The starting design is a nanobody that lays its three CDR loops mainly across the strands of its target, a YggU family protein from the Parcubacteria group.

Target: MYIKVEVLAGAKEESVEKTGCDSFVISVREKAEQNSANRRILELIRTEFGGRGVVVKIISGHHSPRKILSVEKPPPRRPAEEARKNPPEKRDLK

Starting nanobody: QVQLVESGGGLVQAGGSLRLSCAASGFTSNPVLVHWYRQAPGKEREWVAAILRSGRNTHYADSVKGRFTISRDNAKNTVYLQMNSLKPEDTAVYYCNVRGPFFFDYNDDYWGQGTQVTVSS

Structure prediction before any mutation:
């Protein structure tokens, strides 16, 4: 999925505020155009989307306050693995 | 309709103070992020300050830090720019800005008409 992020770098306090279904405003302490600022933005968005196994990448706007990020959530637990351990009950097919 | 209306500009001597207002109307809720920009004649538009919805998270260009203070009153949906220790270099038209529907196209942002600030030496 893609999200729109507007960044305020060099802030005294960090924040993440959702501004729409696919948009956020982020404040980071790191200065603009530092590799550390982009790295921190990715960490904050990863946490916002559940943390573990979430992959976040900057797609557009690497050096701009307005960025497009991709967010990829981890694959769900496989129901087929659970089904093989506990086979589903037989069902009539229509 | 979405509108931003700036006011409070004027002529002031160097070392003086002005308070600008940006009244927002037609938004579904208070804008999350509001910016001030300025543009001097023959120069590119320059970012000045920004404030988030809570009013506690504020940001300033280095050229105005310690002299300008951005604040907001969410009950009035209005953002303020208190400008102290004004210098001739602060002479510009000041605009407030809220992000528009086309994310990378700043021309489609919501802009006010601007208010002139003139600082004489």
């Amino acid at each position: 999925m893609y999200i729109k992020v507007e960044v305020l770098a060099g802030a005294k306090e960090e924040s993440v505020e959702k501004t729409g279904c696919d948009s956020f405003v982020i404040s980071v302490r790191e200065k603009a155009e530092q590799n550390s600022a982009n790295r921190r933005i990715l960490e904050l968005i990863r946490t916002e989307f559940g943390g573990r196994g979430v992959v976040v990448k900057i797609i557009s706007g690497h050096h701009s306050p307005r960025k497009i990020l991709s967010v990829e959530k981890p694959p769900p637990r496989r129901p087929a693995e659970e089904a093989r351990k506990n086979p589903p009950e037989k069902r009539d097919l229509k | 309709q979405v509108q931003l209306v700036e006011s409070g500009g004027g002529l002031v001597q160097a070392g003086g103070s002005l308070r600008l207002s940006c009244a927002a109307s037609g938004f579904t809720s208070n804008p999350v992020l509001v910016h001030w920009y300025r543009q001097a004649p023959g120069k590119e538009r320059e970012w000045v300050a920004a404030i988030l919805r809570s009013g506690r998270n504020t940001h300033y260009a280095d050229s105005v830090k310690g002299r300008f203070t951005i604040s907001r009153d969410n009950a009035k949906n209005t953002v303020y720019l208190q400008m102290n220790s004004l210098k001739p270099e602060d002479t510009a038209v000041y605009y407030c800005n809220v992000r528009g529907p086309f994310f990378f196209d700043y021309n489609d942002d919501y802009w006010g008409q601007g208010t002139q600030v003139t600082v004489s030496s």

Every structure and outcome here comes from computation, and no affinity has been measured. Residues are numbered sequentially along each chain, and all mutations are in the binder.

The binder's CDR1 and CDR2 cover target Leu8, Glu17 and Val25, with Asn57 hydrogen-bonding to target Ser15 and Ser27. In CDR3, Phe103 and Phe104 lie along target Arg66, Lys67 and Ile68, while Arg99, Tyr106 and Asp109 also meet that arginine.

## Position 106

Can you tell me whether Tyr106 to Glu gains or loses predicted affinity? It loses affinity. The tyrosine rests against target Arg66, and the variant cannot be placed reliably. Glutamate could pair with arginine, but charge seems a poor substitute for a ring.

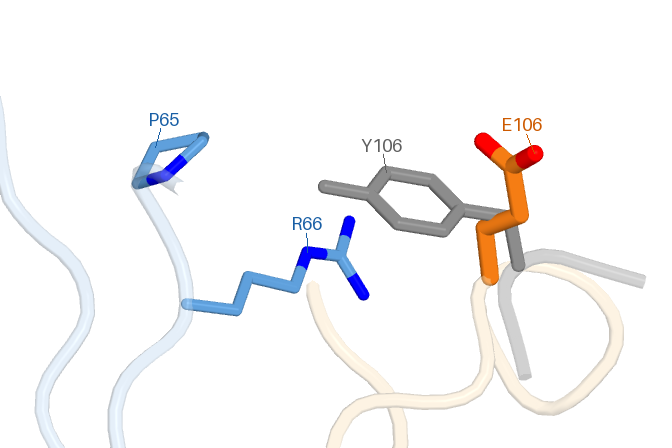
Tyr106 to Glu near target Pro65 and Arg66, with the old side chain gray, the new one orange and the target's residues blue. In every panel, a dashed line is a polar contact in that particular model; the discussion ignores those that don't recur across predictions.

## Positions 103 and 106

Are Phe103 to Tyr and Tyr106 to Phe together predicted to strengthen or weaken binding? They weaken it, leaving the pose uncertain. Phe103 nestles among target Lys4, Val5 and Arg66 through Ile68, where an added hydroxyl may not fit, though either mutation could be responsible.

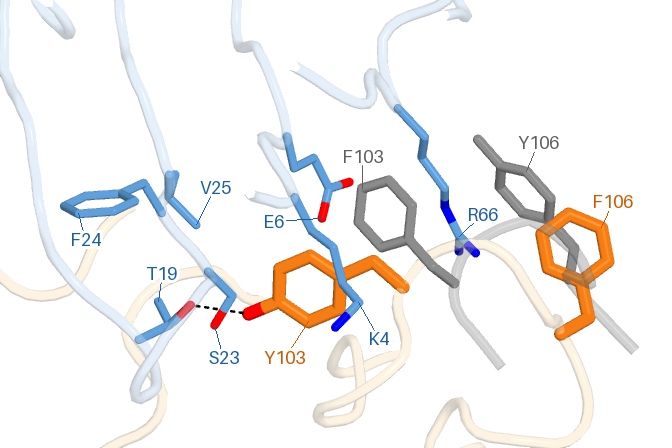
Phe103 to Tyr and Tyr106 to Phe, with target Lys4, Glu6 and Arg66.

## Positions 57 and 99

Would you expect Asn57 to Lys with Arg99 to Lys to help engage the target? No, they should hinder it greatly, and no dependable pose emerges. Lysine may be too long to reproduce Asn57's hydrogen bonds, and it lacks the flat end with which Arg99 could stack on target Arg66.

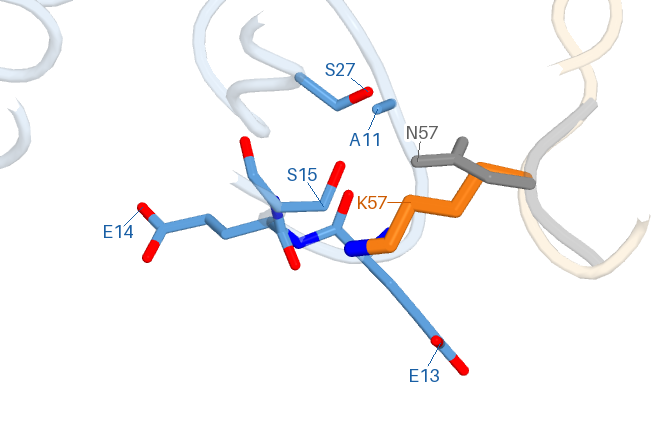
Asn57 to Lys, overlaid on the earlier pose near target Ser15 and Ser27.

## Positions 99 and 104

Does predicted affinity rise or fall with Arg99 to Leu and Phe104 to Ile? It falls. Both original residues touch target Arg66, and their replacements have no settled placement. Branched aliphatic groups may cover it less well than flat ones.

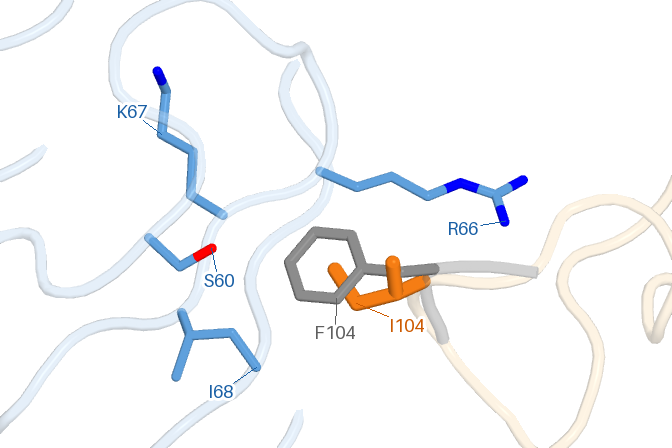
Phe104 to Ile beside target Arg66, Lys67 and Ile68.

## Positions 52 and 106

Should Leu52 to Tyr with Tyr106 to Phe strengthen or weaken modelled binding? They weaken it greatly, and the pose becomes doubtful. Leu52 fits against target Leu8, Glu17 and Val25, where tyrosine may be too bulky, though its effect is not isolated.

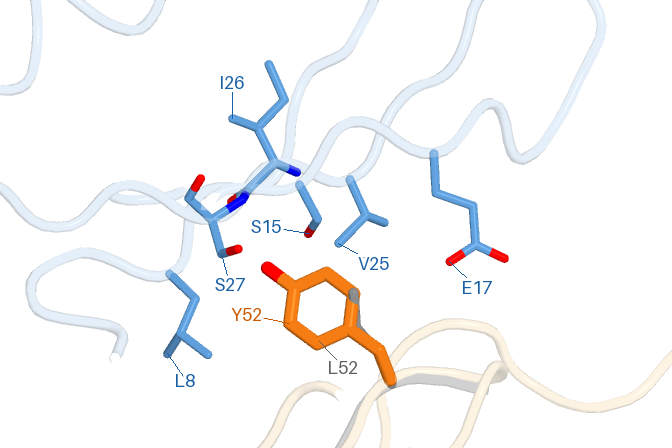
Leu52 to Tyr among target Leu8, Glu17 and Val25.

## Positions 56 and 102

Would you expect Arg56 to Asp and Phe102 to Lys to help? Yes, they should, and this becomes the best design so far. Neither position holds a lasting target contact before or after, so contacts do not explain the gain.

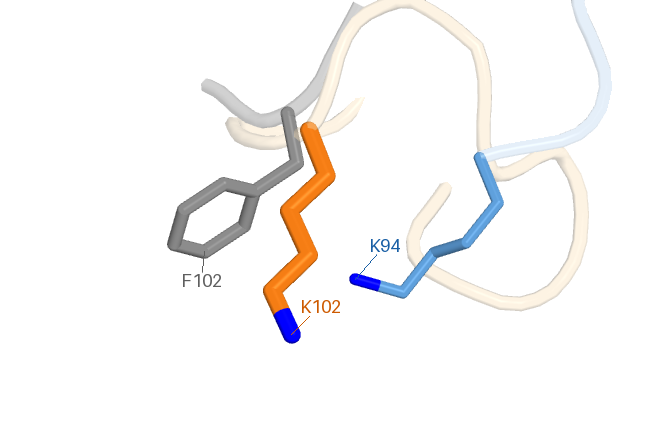
Phe102 to Lys, with target Lys94.

## Positions 104 and 106

Against this new design, do Phe104 to Trp and Tyr106 to Asp gain or lose predicted affinity? They lose a great deal, and the binder's placement is unclear. Tryptophan may crowd Phe104's site on target Arg66 through Ile68, while aspartate removes the other ring from that arginine.

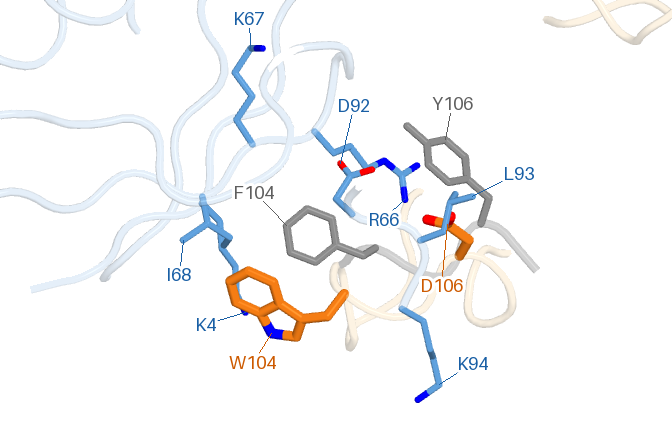
Phe104 to Trp and Tyr106 to Asp, overlaid on the earlier pose near target Arg66, Lys67 and Ile68.

## Positions 52 and 103

Are Leu52 to Phe and Phe103 to Met predicted to strengthen or weaken binding? They weaken it sharply, with no trustworthy pose. Both stay hydrophobic, so shape probably matters, whether at Leu52's contact with target Val25 or in Phe103's site.

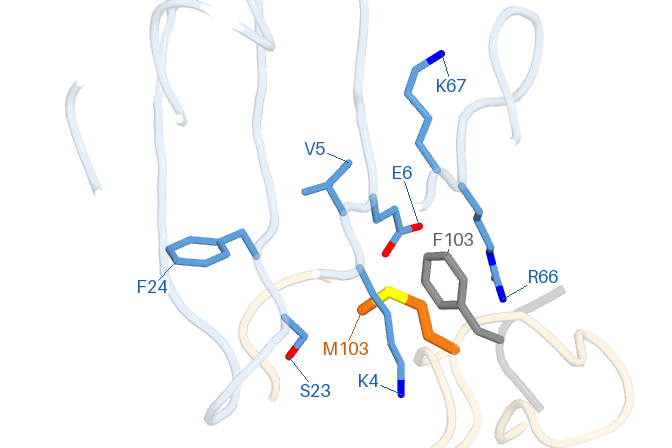
Phe103 to Met near target Lys4, Val5 and Arg66.

## Positions 52 and 57

Would you expect Leu52 to Asp with Asn57 to Phe to aid engagement? No, they should hinder it severely, and the pose is unresolved. Aspartate would bring charge to hydrophobic target Val25, and a phenyl ring cannot replace Asn57's hydrogen bond to target Ser15.

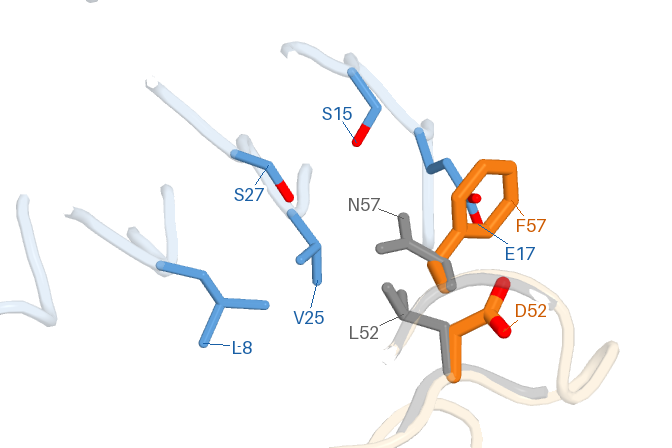
Leu52 to Asp and Asn57 to Phe, overlaid on the earlier pose near target Ser15, Glu17 and Val25.

## Position 103

Can you tell me whether Phe103 to Glu gains or loses predicted affinity? It loses heavily, and no firm pose remains. Although target Lys4, Arg66 and Lys67 are positive, their long carbon chains, with target Val5 and Ile68, apparently suit a ring better than a carboxylate.

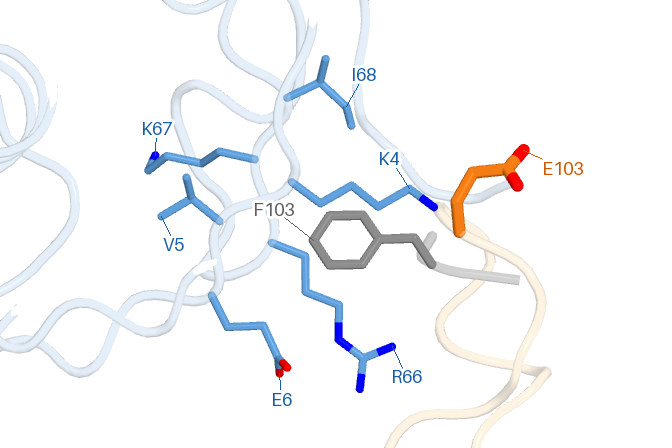
Phe103 to Glu, overlaid on the earlier pose near target Lys4, Arg66 and Ile68.

## Position 50

Is Ala50 to Gly predicted to strengthen or weaken binding? It strengthens it greatly and is carried forward. Both residues only graze target Leu8, but the surroundings shift. Binder Val32 gains contact with target Glu17 and Val25, and Leu52 moves from target Val25 to Leu8. Hydrogen bonds from Asn57 to target Ser15 and from His59 to target Ser27 disappear. Removing the methyl may let the loops settle more snugly.

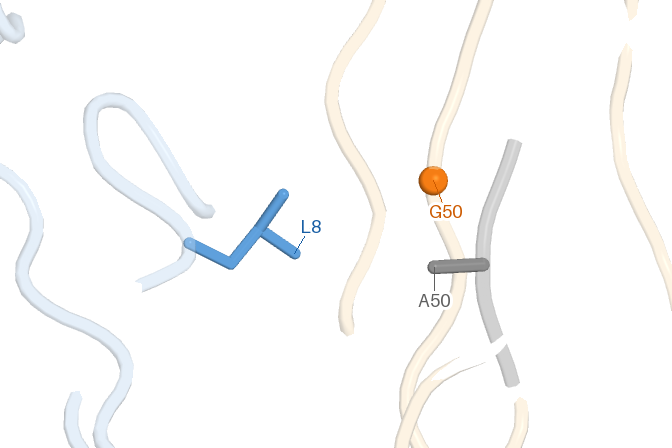
Ala50 to Gly beside target Leu8.

## Positions 53 and 103

Would you expect Arg53 to Thr with Phe103 to Tyr to help? No, they should hurt badly, and the variant has no convincing pose. Threonine cannot keep Arg53's salt bridge with target Glu17, and the hydroxyl may again disturb Phe103's site.

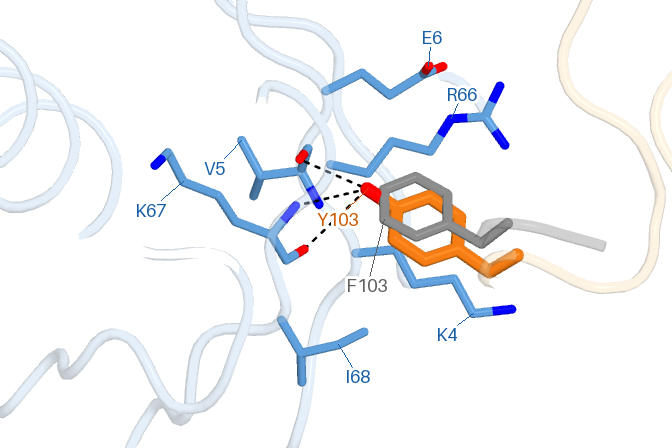
Phe103 to Tyr among target Lys4, Glu6 and Arg66.

## Position 101

Does Pro101 to Phe raise or lower predicted affinity? It lowers it greatly. Neither residue keeps contact with the target, and binder His59 even gains a hydrogen bond to the backbone of target Ala9. Contacts do not account for the loss; perhaps proline's rigidity shapes CDR3.

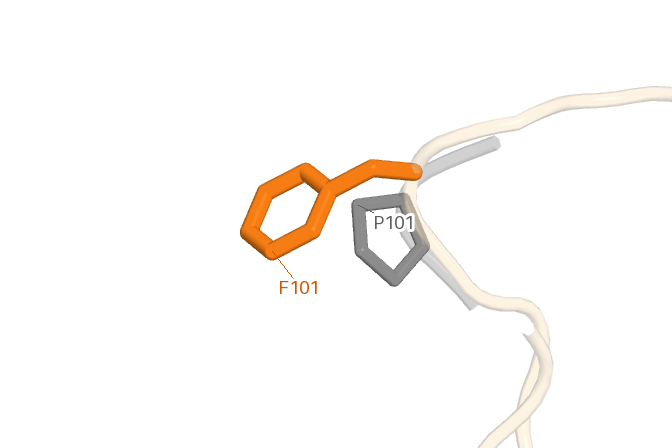
Pro101 to Phe, with no target residue close enough to draw.

## Positions 54 and 59

Are Ser54 to Asn and His59 to Gln predicted to strengthen or weaken binding? They strengthen it, and both join the best design so far. Position 54 has no stable target contact either way. Gln59 keeps histidine's contact with target Leu8 and Gly10, including the hydrogen bond to Gly10's backbone, but leaves target Ala9. Binder Lys65 also no longer sits near target Lys31, which may relieve repulsion.

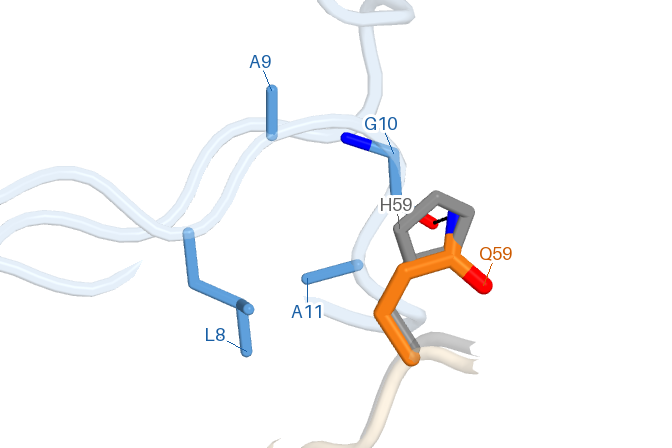
His59 to Gln beside target Leu8, Ala9 and Gly10.

## Positions 103 and 106 again

Would you expect Phe103 to Gly with Tyr106 to Phe to help? No, they should hinder engagement greatly. Phe106 still lies against target Arg66, but Gly103 merely brushes it, giving up the phenylalanine's broad packing and backbone hydrogen bond. That emptied site is the likelier cause.

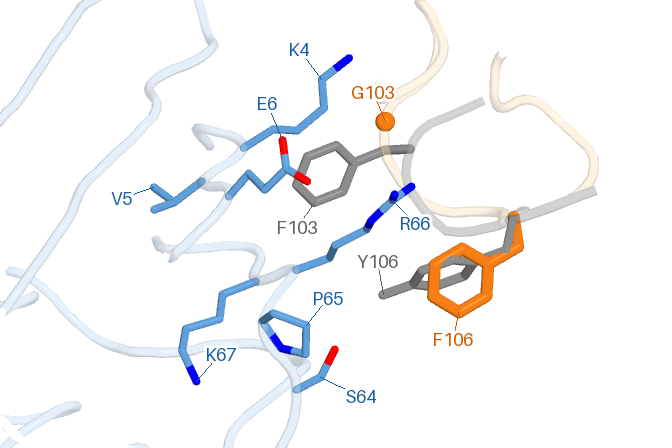
Phe103 to Gly and Tyr106 to Phe, with target Lys4, Val5 and Arg66.

## Positions 101 and 106

Do Pro101 to Phe and Tyr106 to Phe gain or lose predicted affinity? They lose it. Position 106 keeps its contact with target Arg66, and position 101 still has no steady partner. Given its earlier result alone, replacing proline is the likelier cause.

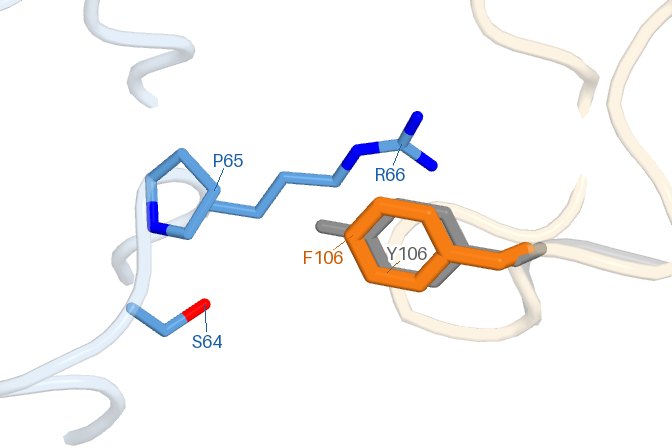
Tyr106 to Phe near target Ser64, Pro65 and Arg66.

## Positions 30 and 106

Should Asn30 to Val with Tyr106 to Phe strengthen or weaken binding? Neither: predicted binding stays about the same, and the pair is not kept. Position 30 forms no persistent contact, and the ring at 106 now touches target Arg66 only lightly. The hydroxyl seems dispensable, unless the mutations offset each other.

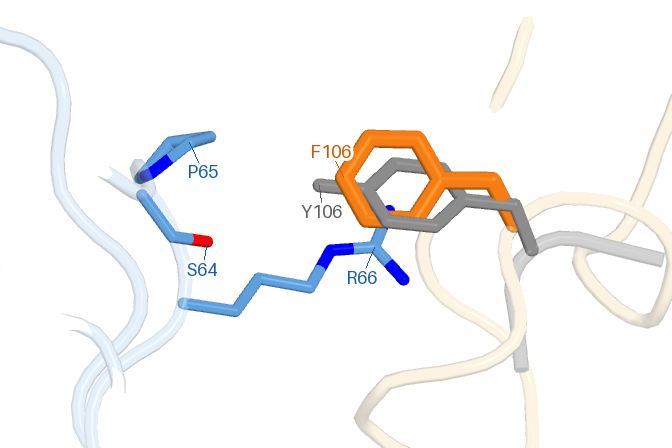
Tyr106 to Phe beside target Pro65 and Arg66.

## Positions 97 and 103

Would you expect Asn97 to Tyr with Phe103 to Leu to help? No, they should hinder binding strongly, and the pose is unreliable. Asn97 just reaches target Arg66, where tyrosine might intrude, while leucine may underfill Phe103's site.

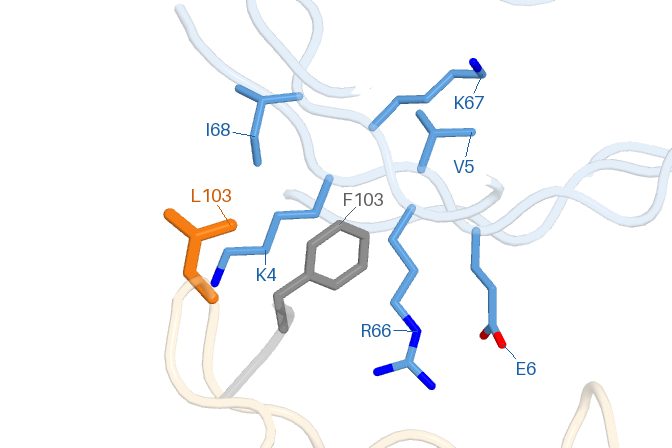
Phe103 to Leu, overlaid on the earlier pose near target Val5, Arg66 and Ile68.

## Position 103 again

Does Phe103 to Gly alone gain or lose predicted affinity? It loses affinity, though less than when paired with Tyr106 to Phe. Glycine keeps only a glancing contact with target Arg66, and binder Phe104 loses that arginine too, suggesting that Phe103 helps position its neighbor.

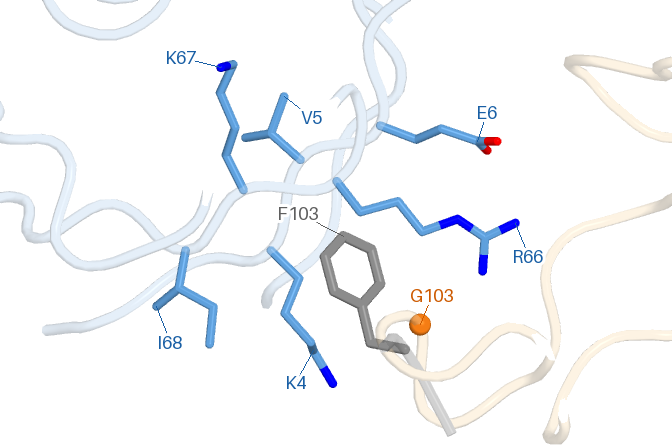
Phe103 to Gly among target Lys4, Val5, Arg66 and Ile68.

## What this target wants

The best design overall carries Ala50 to Gly, Ser54 to Asn, Arg56 to Asp, His59 to Gln and Phe102 to Lys. It has a confidently modelled interface and is predicted to bind far better than the start.

Final nanobody: QVQLVESGGGLVQAGGSLRLSCAASGFTSNPVLVHWYRQAPGKEREWVAGILRNGDNTQYADSVKGRFTISRDNAKNTVYLQMNSLKPEDTAVYYCNVRGPKFFDYNDDYWGQGTQVTVSS

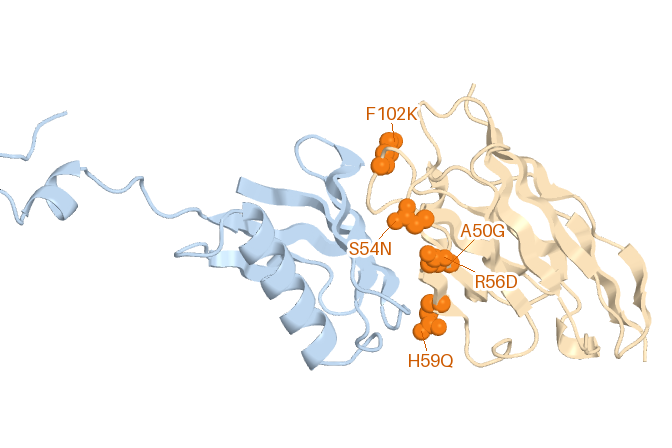
The final complex, with the target pale blue, the binder pale orange and side chains that differ from the start as orange spheres.

The predictions favor an aromatic CDR3 around target Arg66: phenylalanine at binder position 103, probably also at 104, and a ring at 106. Asp109 forms a salt bridge with that arginine, and Arg99 lies against it while pairing with target Glu6. Proline is favored at 101, perhaps for loop shape.

On the target's Leu8 and Val25 patch, they favor modest hydrophobic side chains, the binder's Val32, Leu33 and Leu52, with room left by Gly50. Polar partners surround these: Arg53 for target Glu17, Asn57 for target Ser27 and the Lys12–Glu13 backbone, and Gln59 for the backbone of target Gly10. Several of these preferences rest only on paired mutations or on contacts never tested.

The predictions argue against replacing Phe103 or Pro101, swapping rings for acids merely because the target is positive nearby, and, more tentatively, putting bulk or charge at positions 52 and 57.